# Editing a nanobody against an EthD domain-containing protein

Target, a bacterial EthD domain-containing protein: MARLLVMYRTPEDGTAFDRHYADTHIGLAAKMPGLRSYEISEGAVATPGGPADYRLVAILRFDDMAALKAALSSPEGQAAVEDVGRFATGGVDIYMFDDRPAQA

Starting nanobody (VHH): EVQLVESGGGVVQPGGSLRLSCAASGFTLRNYLMAWYRQAAGIERELIASIMSDGFPSYVDSVKGRFTISRDNSENTMYLQMNSLRAEDTGLYYCARTDYGRFIKIYWGQGTLVTVSS

This is the structural model for those sequences.
């Protein structure tokens, strides 16, 4: 499987961020072709040692890296990426990786 | 100093071909997701093709099989080969650079006009 990990840093206005994300961004991101699951953090993002400098973490799953790349480079994917620039005022970290069950 | 300069537009008959170029300066083109957009009169720009930094291409359905995006890293130039052109392909064609840095940003060229008419 492959994952797209999106970590939104603390924005200038958390209420405005939350509203835009819920009202607009989720709908745009959900249109990406090949998307198998789309999960977001609920409530505060924290570390074991205290608060983290992130507002929201999203994890998107695809069948493989080719599907993930096709989704990102699609019109739907680029529309979602463009939308990030409208609300992610504290910045964002975006990663792609293949994954497998961890086994000894 | 980031600049994107499109060229290669012109007037062509239906069924004809054109090759657009996007010459990049102020950055290394292959390090970015690059794309072609087009804008018909009275309509907002639409993405038509993109190429990821690793060379993975993508196309909208309306151009699949007719258009090919490519790049020449030695010339720091991206291309769009347009075959089997149709009247609905008429418009201004822009190249764009998408930055996946801390802050998402899209840089635009000035556009090159493609007219498909008999």
């Amino acid at each position: 499987m492959a994952r797209l990990l999106v970590m939104y840093r603390t924005p200038e206005d958390g209420t405005a961020f939350d509203r835009h994300y819920a009202d607009t961004h989720i709908g745009l991101a959900a249109k990406m072709p090949g998307l198998r699951s789309y999960e977001i953090s609920e409530g505060a993002v924290a570390t074991p040692g205290g608060p983290a400098d992130y507002r929201l973490v999203a994890i998107l799953r695809f069948d493989d890296m080719a599907a993930l790349k096709a989704a990102l480079s699609s019109p739907e994917g680029q529309a979602a990426v463009e939308d990030v620039g409208r609300f992610a005022t504290g910045g964002v970290d975006i990663y792609m990786f293949d994954d497998r069950p961890a086994q000894a | 100093e980031v600049q994107l300069v499109e060229s290669g537009g012109g007037v062509v008959q239906p069924g004809g071909s054109l090759r657009l170029s996007c010459a990049a300066s102020g950055f290394t083109l292959r390090n970015y997701l690059m794309a072609w957009y087009r804008q018909a009169a009275g309509i907002e720009r639409e993405l038509i093709a993109s190429i990821m930094s690793d060379g993975f291409p993508s196309y909208v359905d309306s151009v699949k099989g007719r258009f090919t995006i490519s790049r020449d890293n030695s010339e720091n130039t991206m291309y769009l080969q347009m075959n089997s052109l149709r009247a609905e392909d008429t418009g201004l064609y822009y190249c764009a650079r998408t930055d996946y840095g801390r802050f998402i940003k899209i840089y635009w060229g000035q556009g090159t006009l493609v007219t498909v008419s008999s």

The site had two parts. Along a helical stretch of the target, K69, A70, S73 and P75 met the binder's CDR2 and framework, while Q78, V81, E82 and V84 faced mainly CDR3. Beside it, the target's loop residues G90 and G91 and strand residues R9 and V92 also met CDR3. Numbering is sequential along each chain and follows no antibody scheme.

All structures were computer models, and all binding effects were predicted from them rather than measured. Each mutant was made from the running best, initially the starting nanobody.

## S50K

The binder's S50, in CDR2, hydrogen-bonded to the backbone of target S73. Carrying S50K, the binder was predicted to bind far worse than the running best. The mutant could not be placed reliably on the target, perhaps because lysine was too long for a space that suited serine.

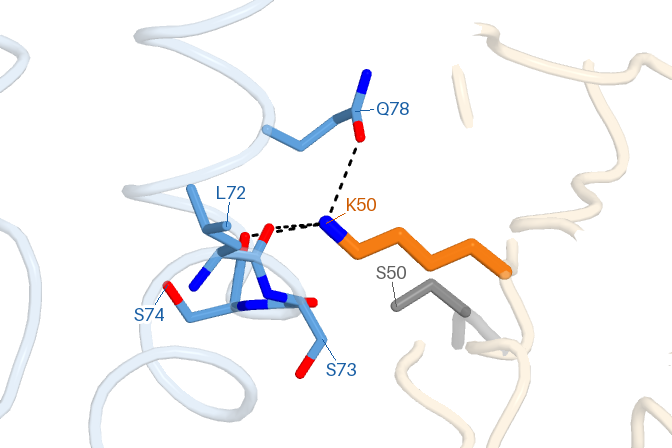
S50K, with the old side chain gray, the new one orange, and target L72, S73, S74 and Q78 blue. Dashes in these pictures mark polar contacts in a single prediction; some don't hold up in repeat predictions, and the text doesn't count them.

## T98V

T98, in CDR3, hydrogen-bonded to target Q78. T98V was expected to leave binding about as it was. Valine only grazed target Q78 and V81, while binder Y37 gained a hydrogen bond to target E82 and binder L33 lost contact with Q78. Valine's threonine-like shape may have made the hydroxyl dispensable.

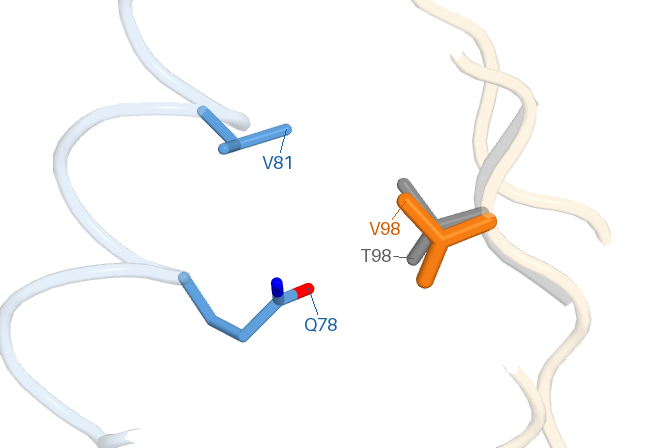
T98V beside target Q78 and V81.

## Y100W

Y100, in CDR3, hydrogen-bonded to target Q78 and lay against V81. The prediction for Y100W was a probable impairment. Tryptophan touched target L72, V81 and I94 but lost the hydrogen bond, suggesting that extra hydrophobic contact could not replace the tyrosine hydroxyl.

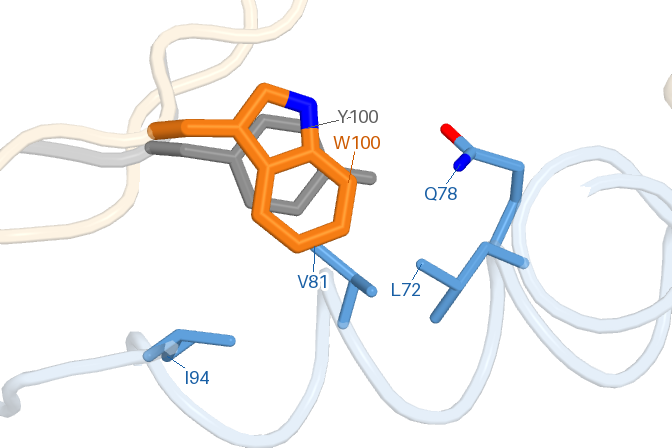
Y100W among target L72, Q78, V81 and I94.

## I104F

I104, in CDR3, nestled against target V81, V84 and V92. I104F was predicted to make the nanobody a looser binder than the running best. No dependable bound structure emerged, but the valine patch may have lacked room for a ring.

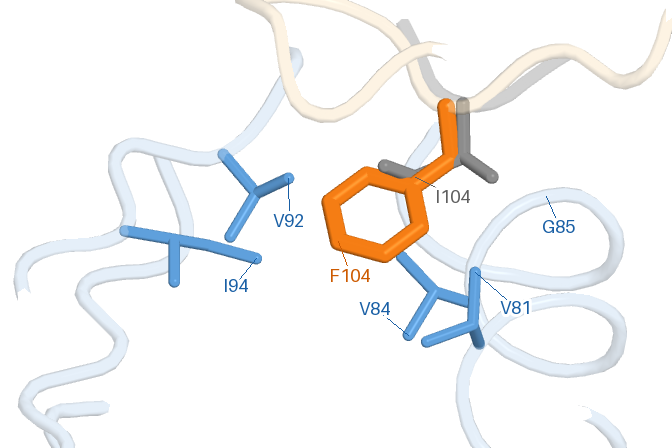
I104F with target V81, V84, V92 and I94.

## T98I

This edit replaced binder T98, a hydrogen-bond partner of target Q78, with isoleucine. Carrying T98I, the binder was predicted to bind much like the running best. Isoleucine only brushed Q78, and binder L33 again lost that residue. A larger β-branched side chain seemed tolerable, but the edit was not kept.

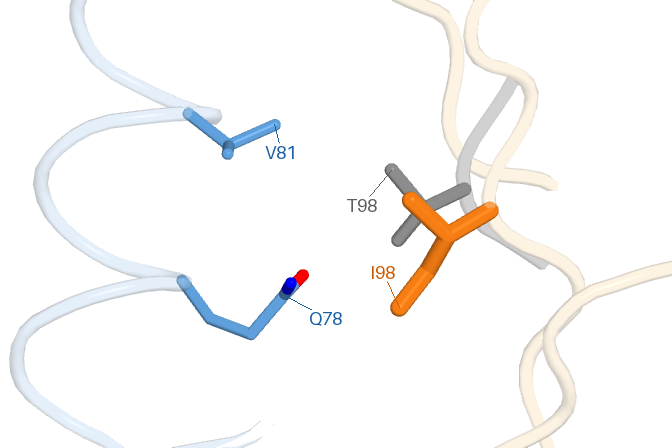
T98I beside target Q78 and V81.

## L33D

L33, in CDR1, rested against target Q78. L33D was expected to weaken binding. The mutant's placement was too uncertain to assign contacts. One plausible cost was stripping water from a carboxylate that had no positive partner.

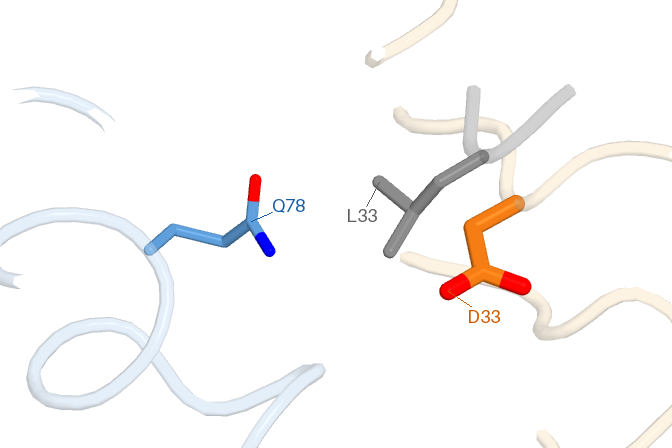
L33D beside target Q78.

## I106R

I106, in CDR3, lay against target E82. For I106R, the prediction was a probable improvement, and the mutant became the running best. Arginine hydrogen-bonded to target Q78, while binder T98 lost its own bond there. A long polar side chain may have suited this polar surface, although no salt bridge to E82 appeared.

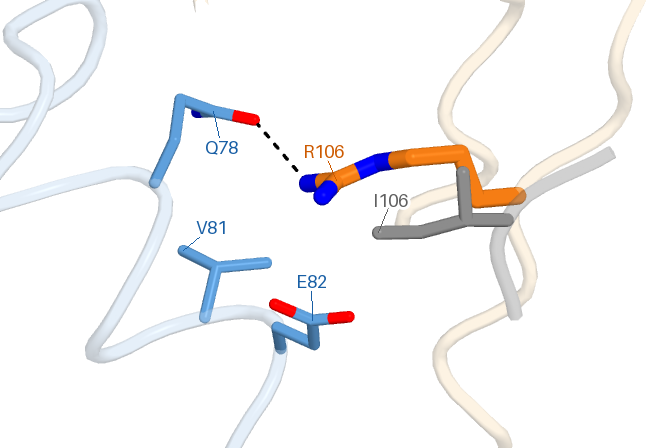
I106R with target Q78, V81 and E82.

## F103Y

F103, in CDR3, covered target G90 and G91. In the model, F103Y made the binder neither appreciably tighter nor looser, and it was not kept. Tyrosine covered the same glycines, whose exposed backbone presumably accepted either flat ring in this design.

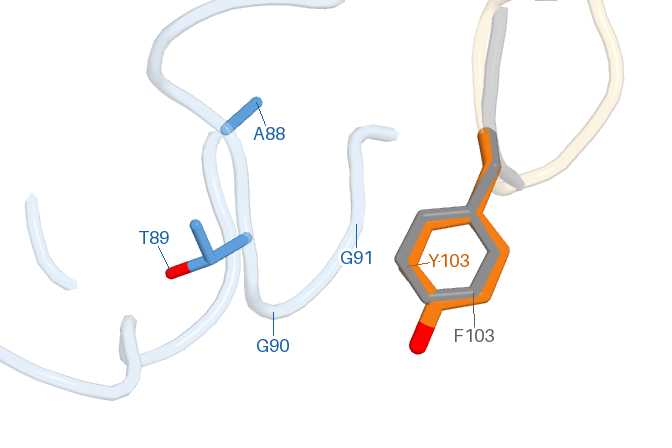
F103Y against target A88, T89, G90 and G91.

## S58Y

In the running best, S58 of CDR2 touched target S73. Carrying S58Y, the binder was predicted to bind better, and the edit was carried forward with I106R. Tyrosine spread across target S73, S74 and P75. Its broad ring probably covered surface beyond serine's reach, though neighbouring contacts also shifted and binder S50 lost its hydrogen bond.

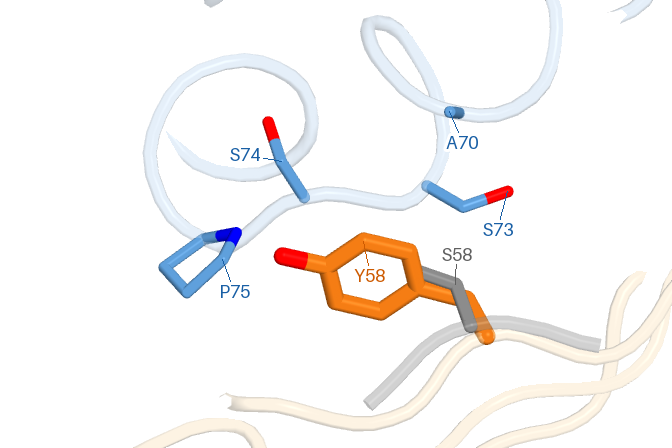
S58Y with target A70, S73, S74 and P75.

## R106Q

Binder R106 hydrogen-bonded to target Q78. R106Q was expected to improve binding, so the running best now carried Y58 and Q106. Glutamine only skimmed target Q78 and E82. Elsewhere, binder S50 regained its bond to target S73, binder L33 reached S73, and binder L47 returned to Q78. The benefit may therefore have been indirect, through better seating of other residues.

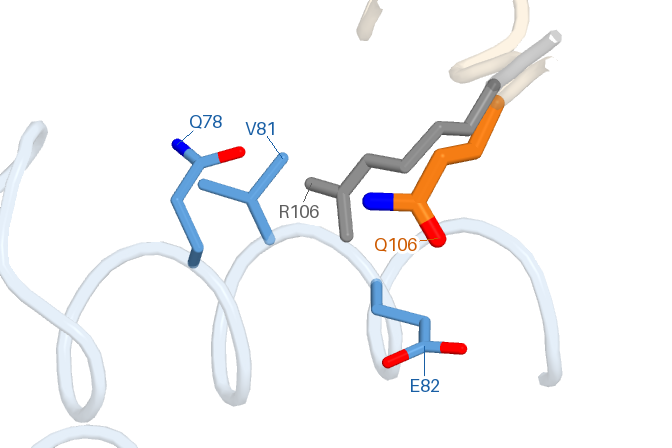
R106Q with target Q78, V81 and E82.

## F103Y alongside Y58 and Q106

Binder F103 still lay over target G90 and G91. This time, the prediction for F103Y was a probable large impairment. Tyrosine kept the glycine contacts, and binder M52 gained one with target L72. These contacts did not explain the drop, but the contrast with the earlier mutant suggested that tolerance depended on the rest of the binder.

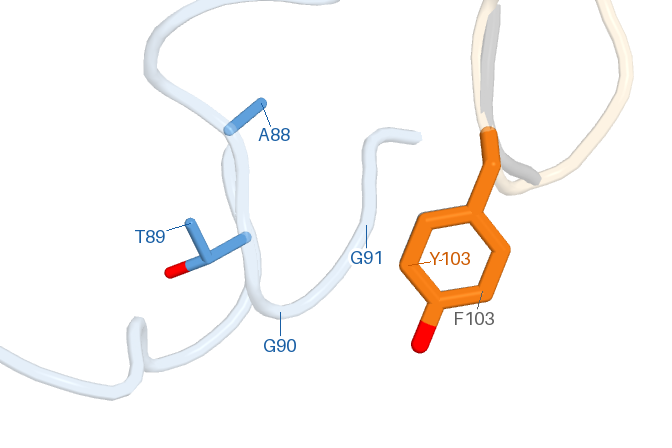
F103Y beside target A88, T89, G90 and G91.

## Y100L

Binder Y100 hydrogen-bonded to target Q78 and touched V81. Y100L was predicted to give a far looser binder than the running best. Leucine kept the V81 contact but not the bond, and binder L33 and L47 also left Q78. As with tryptophan, losing the hydroxyl's link to Q78 was a likely cost.

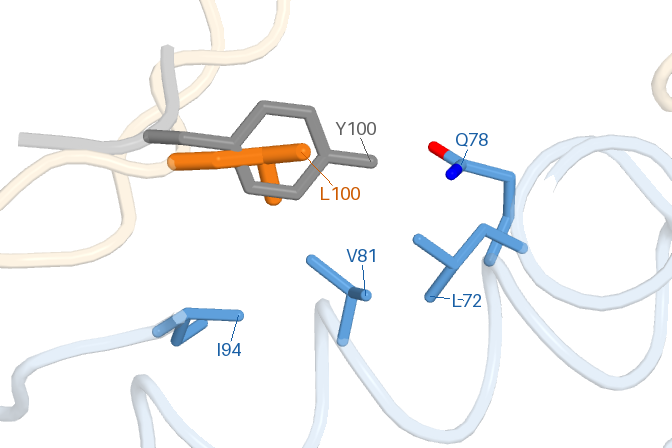
Y100L among target L72, Q78, V81 and I94.

## F103S

The ring of binder F103 sat on target G90 and G91. Carrying F103S, the binder was predicted to bind far worse than the running best. Serine made no lasting contact, and binder L33 and L47 came away from target Q78. Serine was probably too small to cover the glycine loop.

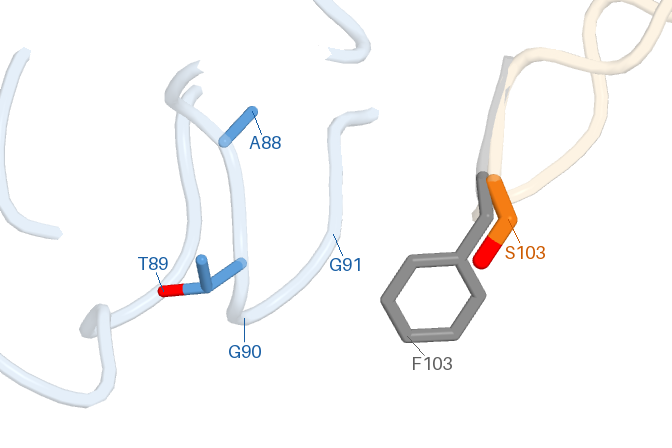
F103S against target A88, T89, G90 and G91.

## Y58G

Binder Y58 now spanned target A70, S73, S74 and P75. Y58G was expected to weaken binding greatly. Glycine scarcely reached S73, binder F56 lost target A66, and binder T98 lost the bond to Q78 that it had recovered in the running best. Like the comparison with serine, this pointed to the value of the ring's coverage.

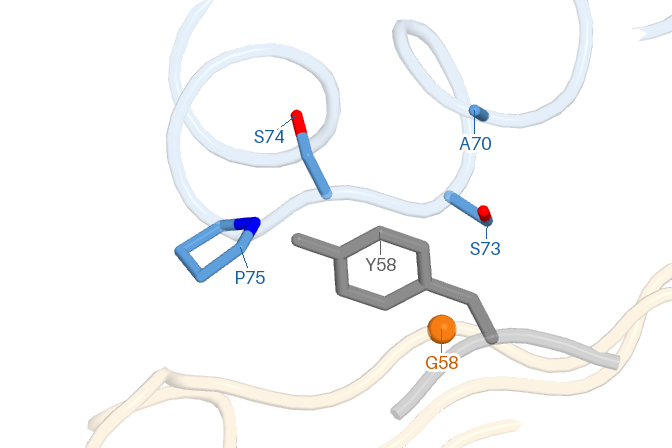
Y58G with target A70, S73, S74 and P75.

## Q106T

Binder Q106 made only glancing contact with target Q78 and E82. The computed outcome for Q106T was a probable large impairment. Threonine held no stable contact, and binder L33 and L47 lost Q78. Polarity alone seemed insufficient here, and the length of glutamine or arginine may have mattered too.

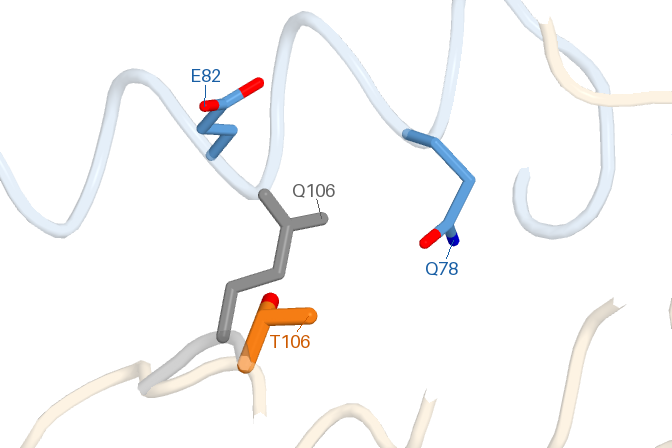
Q106T beside target Q78 and E82.

## I104Y

Binder I104 occupied the patch formed by target V81, V84 and V92. I104Y was predicted to make the nanobody a much looser binder. As with phenylalanine, no trustworthy bound arrangement was found, consistent with an aromatic ring fitting poorly among the valines.

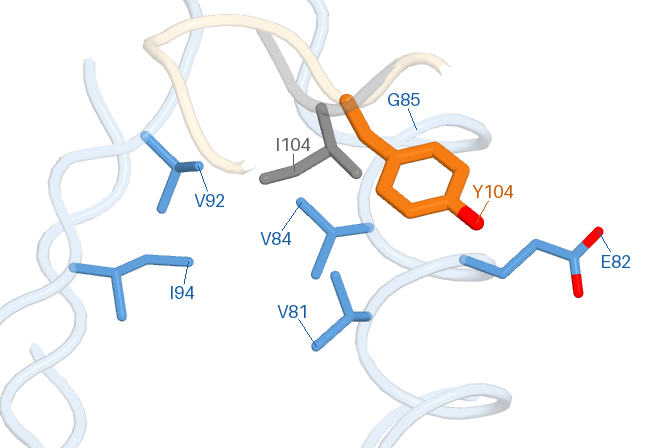
I104Y with target V81, E82, V84, V92 and I94.

## T98A

In the running best, binder T98 hydrogen-bonded to target Q78. Carrying T98A, the binder was predicted to bind far worse. Alanine hardly reached Q78, and binder L33 and L47 lost it too. Since valine and isoleucine had been tolerated, branched bulk may have mattered more than the hydroxyl, although those edits were made in the starting design.

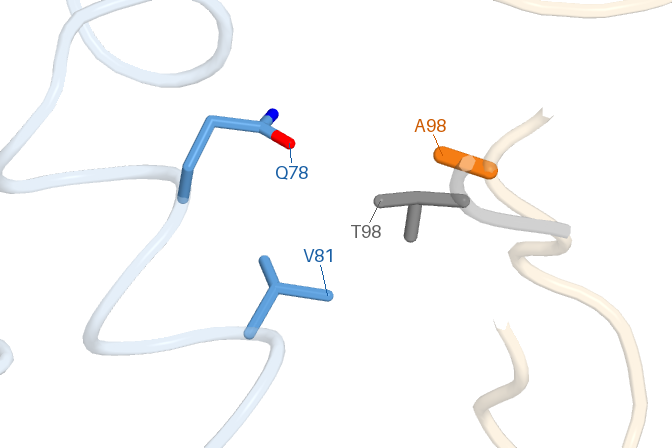
T98A beside target Q78 and V81.

## The final design: S58Y and I106Q

The best design overall: EVQLVESGGGVVQPGGSLRLSCAASGFTLRNYLMAWYRQAAGIERELIASIMSDGFPYYVDSVKGRFTISRDNSENTMYLQMNSLRAEDTGLYYCARTDYGRFIKQYWGQGTLVTVSS

It differed from the start by S58Y and I106Q, the latter reached through arginine. It was predicted to bind far better than the starting nanobody, and its interface was modelled with confidence.

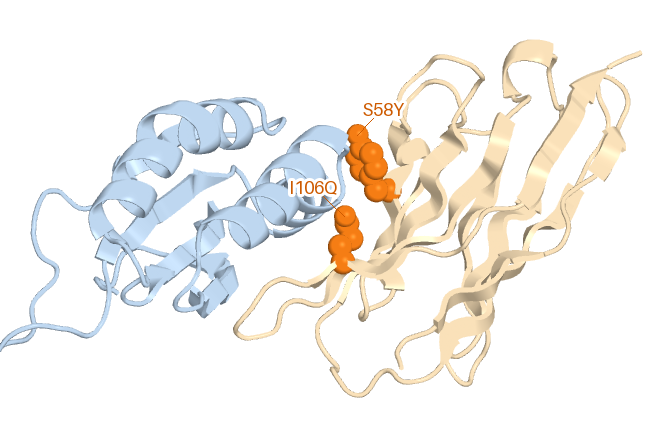
The final complex, with the target pale blue, the binder pale orange, and the side chains changed by S58Y and I106Q as orange spheres.

## What this target wants from a binder

Along the target's helical stretch, the predictions favored a broad tyrosine ring at binder position 58 and a small serine at 50. Around target Q78, they favored leucine at 33, a β-branched residue at 98, a hydrogen-bonding tyrosine at 100, and a long polar side chain at 106, with glutamine ahead of arginine. Phenylalanine at 103 suited the target's glycine loop, and isoleucine at 104 suited its valine patch. Binder D54 formed a salt bridge with target K69, and binder R102 paired backbones with target V92, but neither was tested by an edit.

The predictions disfavored lysine at 50, aspartate at 33, tryptophan or leucine at 100, aromatic rings at 104, and shrinking the side chains at 58, 98, 103 or 106. They also argued against tyrosine at 103 once Y58 and Q106 were present, so an edit that looks neutral in one design needs checking again in the next.